The target is a STAS/SEC14 domain-containing protein from Bacteria candidate phyla.

Target sequence: MAGISFFEHKGKKILYEDYSESTPAQLPGLLAEAKKIITSRPKGSVLALVNISKTKYDRAAVAAMKDFVKDNTPYIKASAIIGMEGITEVVFKGVVAFTGRKNLVVFNDEEKAKDYLAALE

Starting minibinder: NKLKKILKEFEKEFAKLLDKLIDNEINADEAYEEAKKIYKEYKKKMKKEMKKIDDEEFKKEAMKQFLFLYDLMKDFIKDIKEKRKKQ

A model of the two together, with the target as the first chain:
């Protein structure tokens, strides 16, 4: 089930952004919720685990995603992405190409993604 | 099934094209021409396979996804071209 929440892993506070199986109609609201949480944190401080597995898109959802990534980048220390396959890969790479965001790493294993985030500096 | 495989391959070709754009191996105009070639190739593959399938709703949904992907790629390439002009 989609949702935005903090959890602790190996002493680090990580934001779980679960967009899995979201419909295009749900996605802008989830992104707005995540933005509110992220931009309330110190700049450069947020460790994010982002699950995009089986997320569905329309043009409005993609536009919301572009704005979300642009607006949140100053607050993100690093993001680990899981669930990238099919159309989610095209959308993700298109948004990366457009925004130029560079502090994103892709994993096919949730535990490795969490460990990566926890081990940063 | 084979129609889903063709769609998956189509998605992979566009993902590869976006990698080339991200890495500056091609410019937006080159990417647009390559996207058109990929679209035309995969449209033929889709239509050929669809002749073998009786499930009209499945075919309709597959074509809808195929066309949406191409539109999305065109939008990304256009947006990237416009952004790079400002740099």
């Amino acid at each position: 089930m989609a949702g935005i929440s903090f959890f602790e892993h190996k002493g680090k506070k990580i934001l779980y952004e679960d967009y899995s199986e979201s419909t295009p109609a749900q996605l802008p609201g989830l992104l707005a919720e995540a933005k509110k949480i992220i931009t309330s944190r110190p700049k450069g401080s947020v460790l994010a685990l982002v699950n995009i597995s089986k997320t569905k898109y329309d043009r409005a959802a993609v536009a919301a995603m572009k704005d979300f990534v642009k607006d949140n980048t100053p607050y993100i220390k690093a993001s680990a992405i899981i669930g990238m396959e099919g159309i989610t890969e095209v959308v993700f790479k298109g948004v990366v190409a457009f925004t130029g965001r560079k502090n994103l790493v892709v994993f096919n294993d949730e535990e490795k993604a969490k460990d990566y985030l926890a081990a940063l500096e | 099934n084979k129609l889903k495989k063709i769609l998956k391959e189509f998605e992979k070709e566009f993902a590869k094209l976006l990698d080339k754009l991200i890495d500056n191996e091609i410019n937006a105009d080159e990417a647009y021409e390559e996207a058109k070639k990929i679209y035309k190739e995969y449209k033929k593959k889709m239509k050929k396979e669809m002749k073998k399938i009786d499930d009209e709703e499945f075919k309709k949904e597959a074509m809808k996804q195929f066309l949406f992907l191409y539109d999305l790629m065109k939008d990304f390439i256009k947006d990237i071209k416009e952004k790079r002009k400002k740099q």

All structures and effects below came from comparing computed predictions, and none was measured.

## Mutant 1: F68N

F68, on the binder's third helix, packed against the target's Y57, D58 and I87. Following F68N, predicted binding was essentially unaltered, so the starting design remained the running best. The asparagine hydrogen-bonded to the backbone of Y57, which may have made up for the lost aromatic packing.

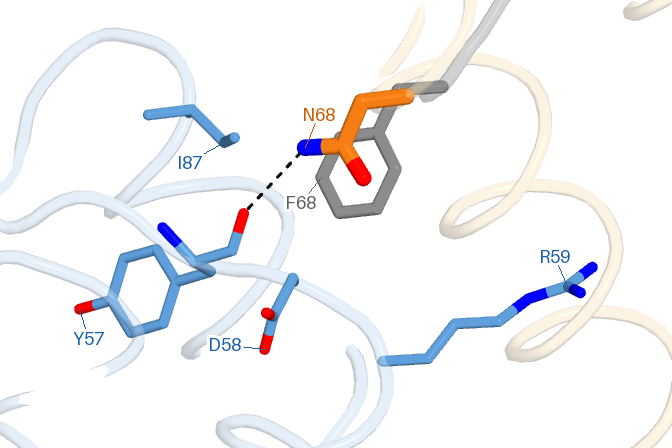
F68N beside target Y57, D58, R59 and I87, with the old side chain gray, the new one orange and target residues blue. Dashes in these pictures mark polar contacts in a single prediction; the text follows the consensus of the predictions, so the two can differ.

## Mutant 2: L69M

The neighboring binder residue, L69, rested on target I87 and V90. L69M left an equally good binder in the model and was not kept. Methionine reached both residues, suggesting that either flexible hydrophobic side chain could cover this patch.

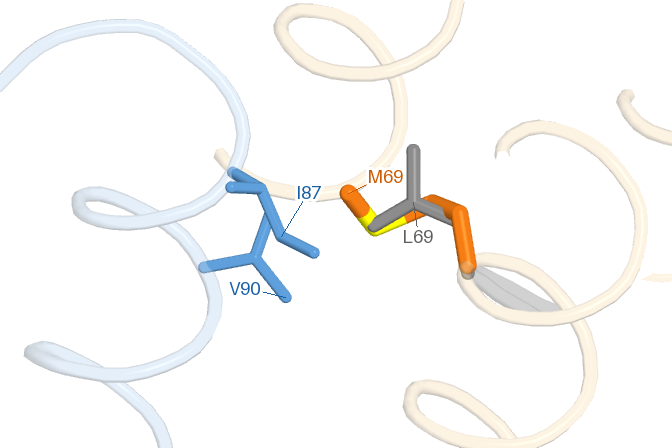
L69M with target I87 and V90.

## Mutant 3: L72R

One turn along helix 3, L72 touched the target's V62. With L72R, the binder's predicted hold loosened sharply, and the mutation was dropped. Arginine still reached V62, but it brought a positive charge close to target R59 and K66, where repulsion was a likely cost.

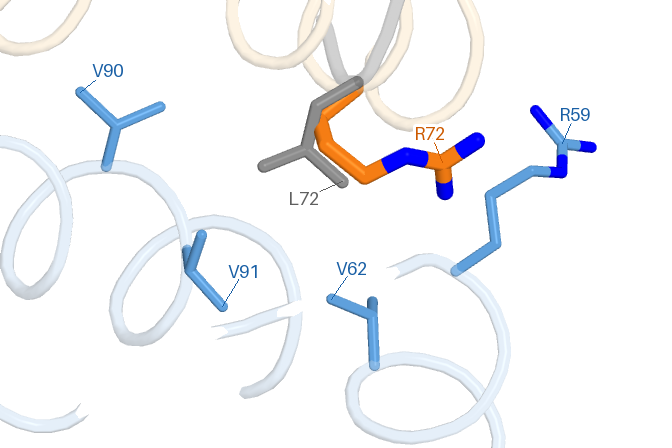
L72R among target R59, V62, V90 and V91.

## Mutant 4: L72G

L72G removed the same leucine side chain from target V62. The binding prediction was greatly weakened relative to the running best, which stayed in place. Glycine made no lasting contact, and it also tends to destabilize helices. Taken with the arginine result, this suggested that position 72 needed uncharged, hydrophobic bulk.

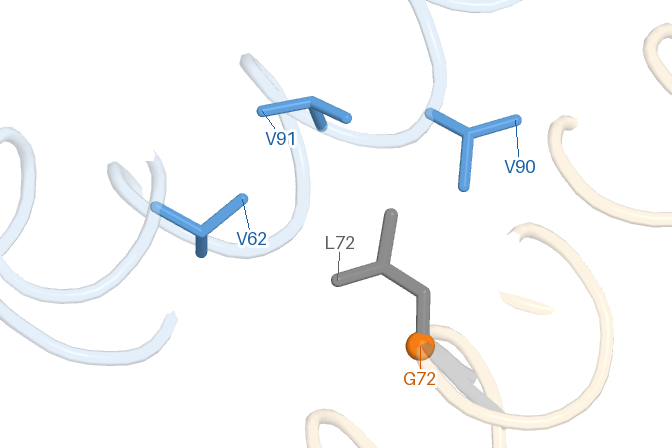
L72G near target V62, V90 and V91.

## Mutant 5: F14A + L18I + D79E + I80V

On binder helix 1, F14 grazed target V90, while L18 lay against V90, K93 and G94. On helix 3, D79 formed a salt bridge with target K66 and touched F98, and I80 contacted A97 and F98.

The combination made for a much worse predicted binder and was discarded. A14 touched V90 and E79 kept the aspartate's contacts, but I18 lost G94 and V80 lost F98. Trimming hydrophobic side chains may have loosened the packing, though no single mutation could be blamed.

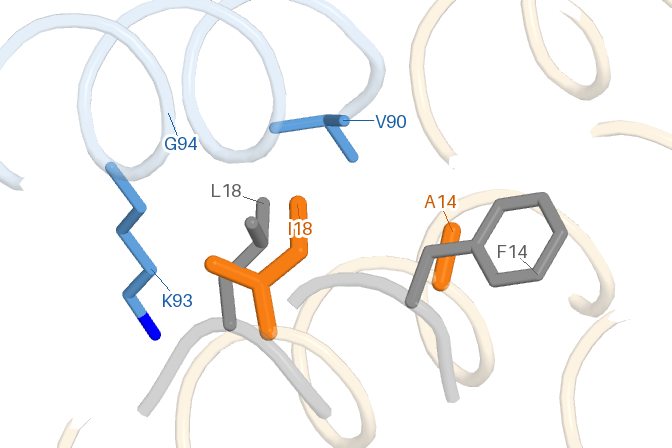
L18I and F14A with target V90, K93 and G94.

## Mutant 6: D75H

D75, on binder helix 3, formed a salt bridge with target R59. After D75H, computed binding was about the same, and the aspartate stayed. Histidine lay against R59 and hydrogen-bonded to both it and target K66, apparently a fair exchange for the charge pair.

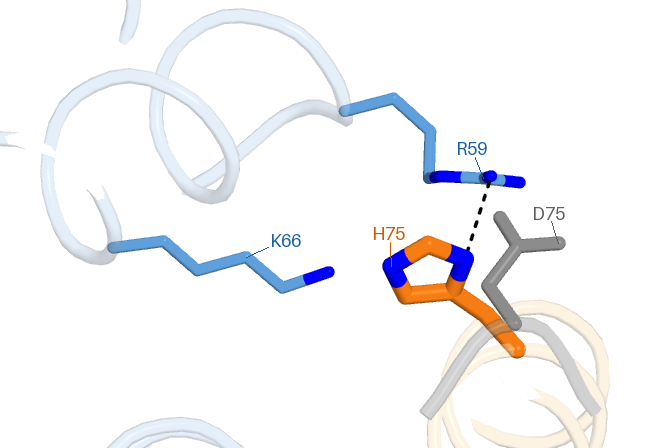
D75H with target R59 and K66.

## Mutant 7: F76Y

The binder's F76 sat on helix 3 among target V62, K66, V91, G94 and V95. F76Y left a weaker binder in the prediction and was rejected. Tyrosine hydrogen-bonded to the backbone of V91 and touched V90, V91 and G94, but lost V62, K66 and V95. Accommodating a hydroxyl in this largely nonpolar site probably cost more than the new bond returned.

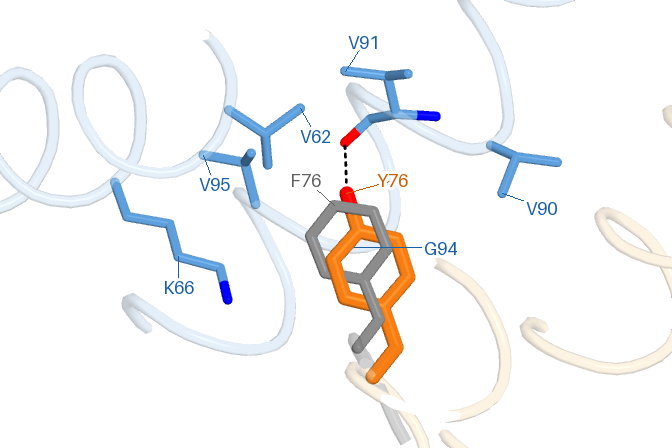
F76Y among target V62, K66, V90, V91, G94 and V95.

## Mutant 8: D75E

D75E lengthened the binder acid that paired with target R59. The modelled hold on the target was effectively unchanged, so it was not adopted. Glutamate bridged to both R59 and K66, but the extra pairing brought no evident gain, perhaps because binder D79 already served K66.

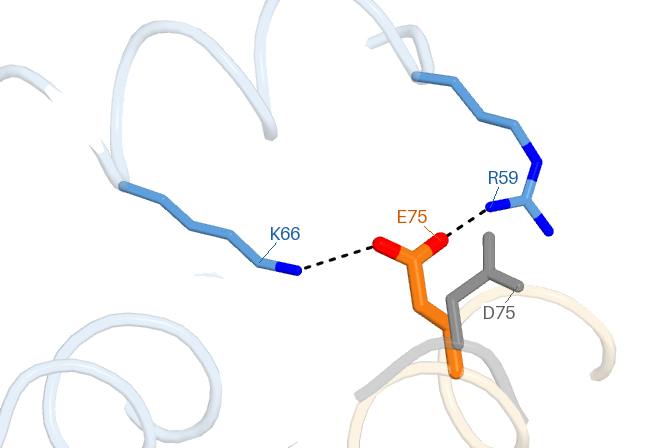
D75E with target R59 and K66.

## Mutant 9: D79H

Binder D79 paired with target K66 and leaned on F98. With D79H, the binding prediction was weakened relative to the running best, and the aspartate was retained. Histidine kept the F98 contact but offered K66 a hydrogen bond in place of a salt bridge. Negative charge seemed to matter more here than at position 75.

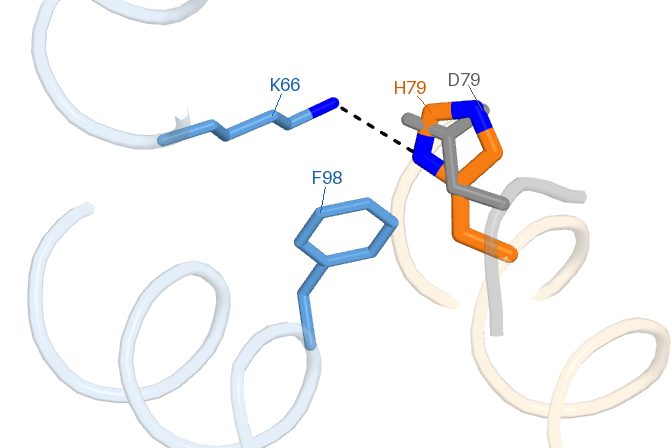
D79H with target K66 and F98.

## Mutant 10: E11A

E11, on binder helix 1, packed against G86 in a target loop. Against the target, E11A made for a better predicted binder and became the running best. Alanine kept the G86 contact, while elsewhere binder F68 picked up target R59 and F76 picked up V90. Those shifts also appeared in mutants that gained nothing, so they explained little. Removing an acid near the target's E85 and E89 may have eased repulsion.

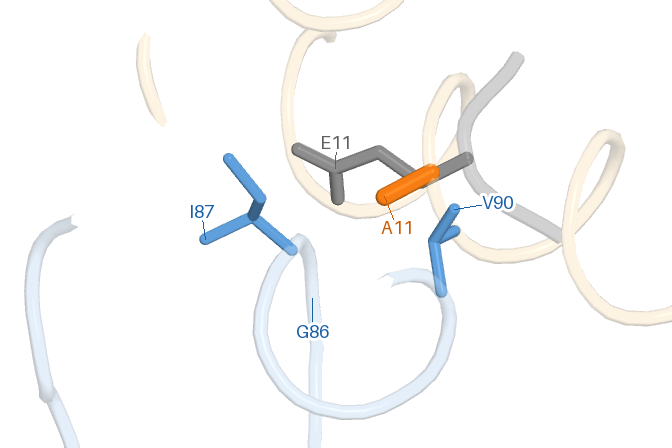
E11A near target G86, I87 and V90.

## Mutant 11: L72I

In the E11A design, binder L72 still contacted target V62. Following L72I, predicted binding was largely unaltered, and leucine stayed. Isoleucine made the same contact, consistent with a need for hydrophobic bulk there.

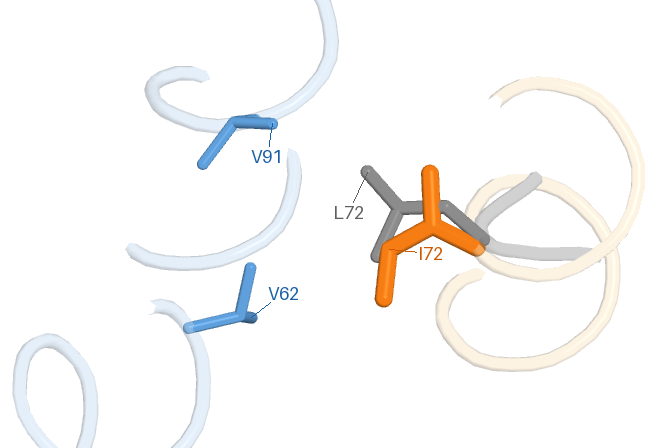
L72I with target V62 and V91.

## Mutant 12: L69M

L69M was tried again, now alongside A11, replacing the leucine that covered target I87 and V90. It left an equally good binder in the model and was not kept. This time methionine touched only I87, so the position seemed to tolerate some change in packing.

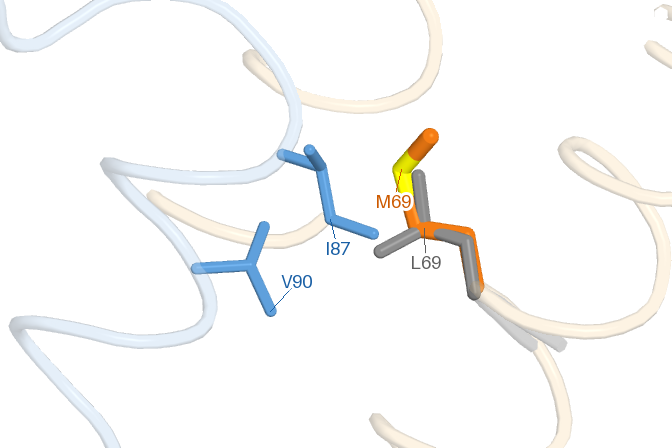
L69M with target I87 and V90.

## Mutant 13: M50E

M50, on binder helix 2, had no persistent contact with the target. With M50E, the predicted hold was about the same, and the running best stood. Glutamate did not engage the target either, as expected for a position away from the interface.

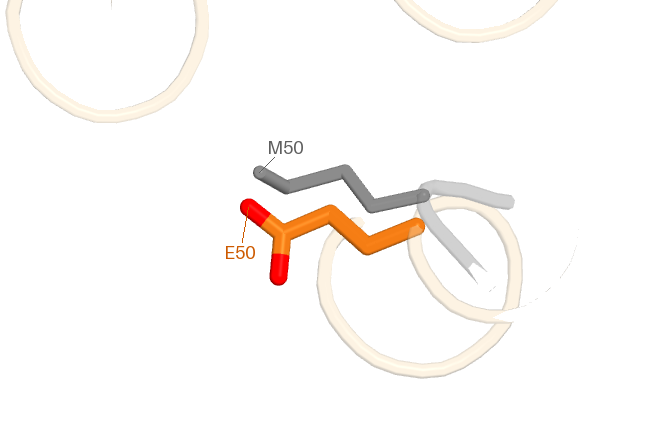
M50E, with no target residue close enough to be drawn.

## Mutant 14: L18I + F68S + L69M + F76Y

Binder L18 now touched target K93. On helix 3, F68 contacted target Y57, D58, R59 and I87, L69 covered I87 and V90, and F76 lay against V62, V90, V91, G94 and V95.

The binding prediction fell far below the running best, and the set was dropped. I18 kept K93, but S68 only brushed Y57 and I87, and M69 lost V90. Y76 again bonded to the V91 backbone and lost V95. F76Y had been unfavorable alone, and the lost packing at 68 may have compounded it.

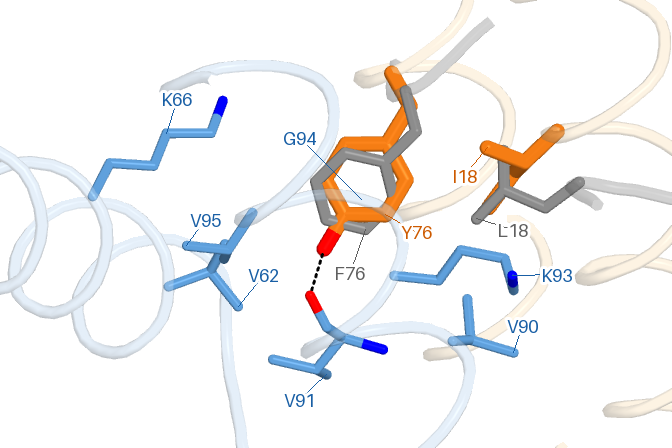
F76Y and L18I with target V62, K66, V90, V91, K93, G94 and V95.

## Mutant 15: A15S + N27T + F68N + L72I

A15, on binder helix 1, touched target E89, while N27 sat in a binder loop with no regular target contact. F68 covered target Y57, D58, R59 and I87, and L72 touched V62.

Together these made for a better predicted binder, and all four joined E11A in the running best. S15 hydrogen-bonded to target E89 and K93, while T27 stayed out of contact. N68 bonded to the Y57 backbone and touched D58, and I72 reached Y57 and D58 as well as V62. Binder E61 also gained a salt bridge with target K56, and binder D71 settled against R59.

F68N and L72I had each been neutral alone. The gain could have come from their pairing, from the serine's hydrogen bonds, or from both.

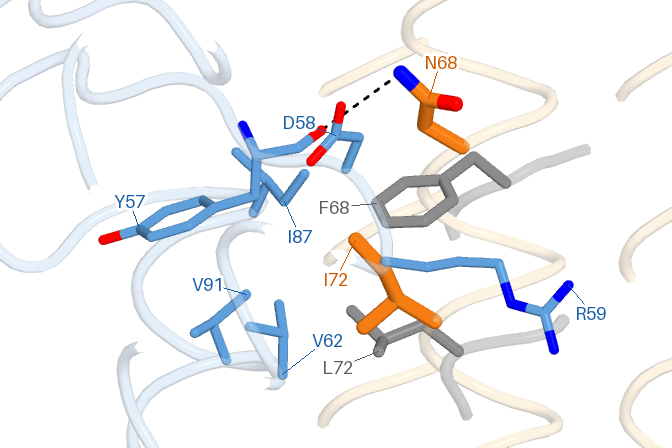
L72I and F68N with target Y57, D58, R59, V62, I87 and V91.

## Mutant 16: A11L + I22V + N68K + D75E

On binder helix 1, A11 touched target G86 and I22 touched A97. On helix 3, N68 engaged target Y57 and D58, and D75 paired with R59.

Following these mutations, predicted binding was greatly reduced, and none was kept. L11 added contacts with I87 and V90, while V22 scarcely reached A97. K68 kept the Y57 backbone bond but lost D58, and E75 kept its salt bridge. Binder E61, D71 and I72 lost target K56, R59 and Y57, respectively. Crowding at 11 or a positive charge near K56 and R59 could have contributed, but neither was tested alone.

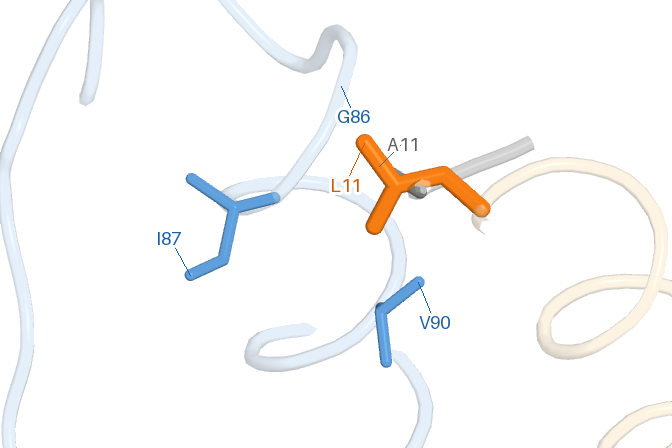
A11L with target G86, I87 and V90.

## Mutant 17: I72L

I72L restored the binder's original leucine where isoleucine touched target Y57, D58 and V62. It left a weaker binder in the model, so isoleucine stayed. Leucine contacted R59 and V62, and binder N68 lost both its Y57 backbone bond and its D58 contact. The same two side chains had been interchangeable beside F68, suggesting that isoleucine's shape helped specifically by letting N68 sit against the target loop.

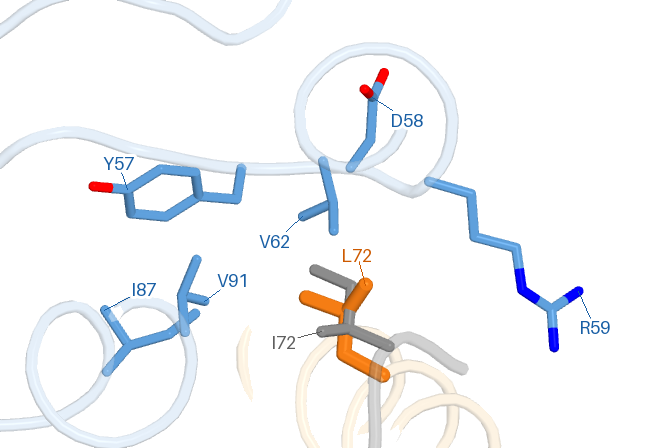
I72L with target Y57, D58, R59, V62, I87 and V91.

## Mutant 18: K8H + K12Y + D19Y + D79Y

On binder helix 1, K8 skimmed target E85, while K12 and D19 formed salt bridges with target E89 and K93, respectively. On helix 3, D79 paired with target K66 and touched F98.

With these mutations, the predicted hold loosened markedly, and the set was rejected. H8 only grazed G86, Y12 lost steady contact, Y19 hydrogen-bonded to K93, and Y79 lay against K66 and F98. The salt bridges were all gone, a plausible cause that agreed with D79H, though their separate contributions were unknown.

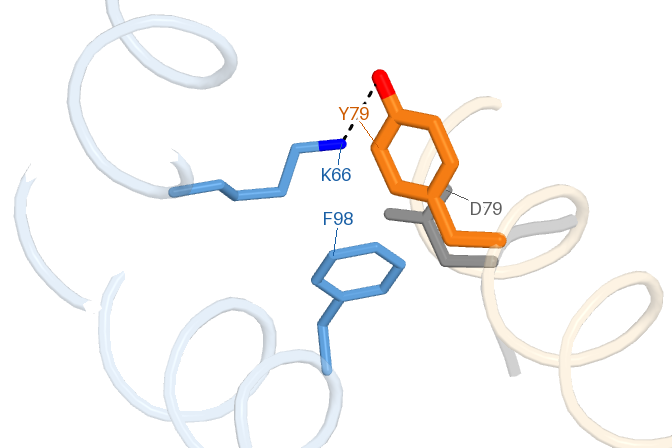
D79Y with target K66 and F98.

## Mutant 19: D19E + E61Q + D79E + K83P

Binder D19, E61 and D79 paired with target K93, K56 and K66, respectively. Near the end of helix 3, K83 hydrogen-bonded to the backbone of target A97 and F98.

The binding prediction was weakened relative to the running best, and the mutations were discarded. E19 and E79 preserved their salt bridges, whereas Q61 and P83 made no lasting contact. Those losses were the likelier causes, and proline may also have disturbed the helix.

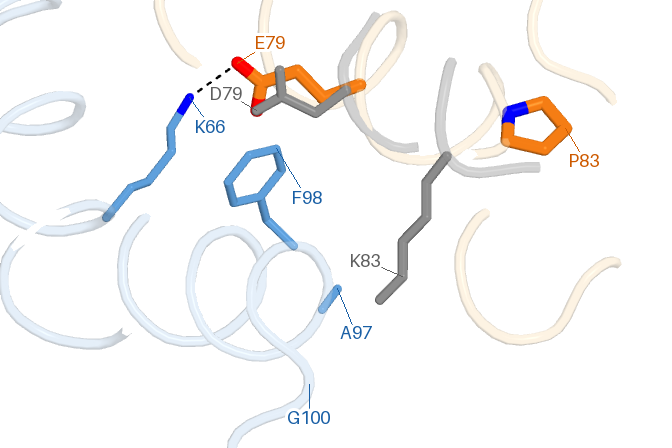
D79E and K83P with target K66, A97, F98 and G100.

## What the predictions favor

The best design overall was mutant 15, carrying E11A + A15S + N27T + F68N + L72I. It was predicted to bind far better than the start, with a confidently modelled interface.

Final sequence: NKLKKILKEFAKEFSKLLDKLIDNEITADEAYEEAKKIYKEYKKKMKKEMKKIDDEEFKKEAMKQFLNLYDIMKDFIKDIKEKRKKQ

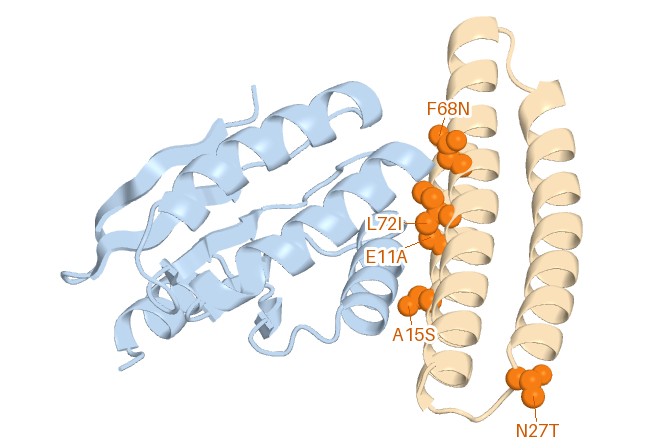
The final complex, with the target pale blue, the binder pale orange and side chains that differ from the start as orange spheres.

The predictions favored a hydrophobic center on binder helix 3. That meant phenylalanine at 76 against target V62, V90, V91, G94 and V95, leucine or methionine at 69 over I87, and isoleucine at 72 paired with asparagine at 68 along Y57 and D58. On helix 1, they favored alanine at 11 beside target G86, with serine at 15 supported only as part of a combination. L18 and I22 supplied packing on target K93 and A97.

Around that center, the favored design matched the target's charges: binder D79 to K66, D19 to K93, E61 to K56 and K12 to E89, with binder K83 bonding to the target backbone. Only position 79 among these was tested alone. Position 75, facing target R59, accepted aspartate, glutamate or histidine.

The predictions argued against arginine or glycine at 72, tyrosine at 76 and histidine at 79. They also disfavored combinations that removed salt bridges or shrank hydrophobic side chains at the interface.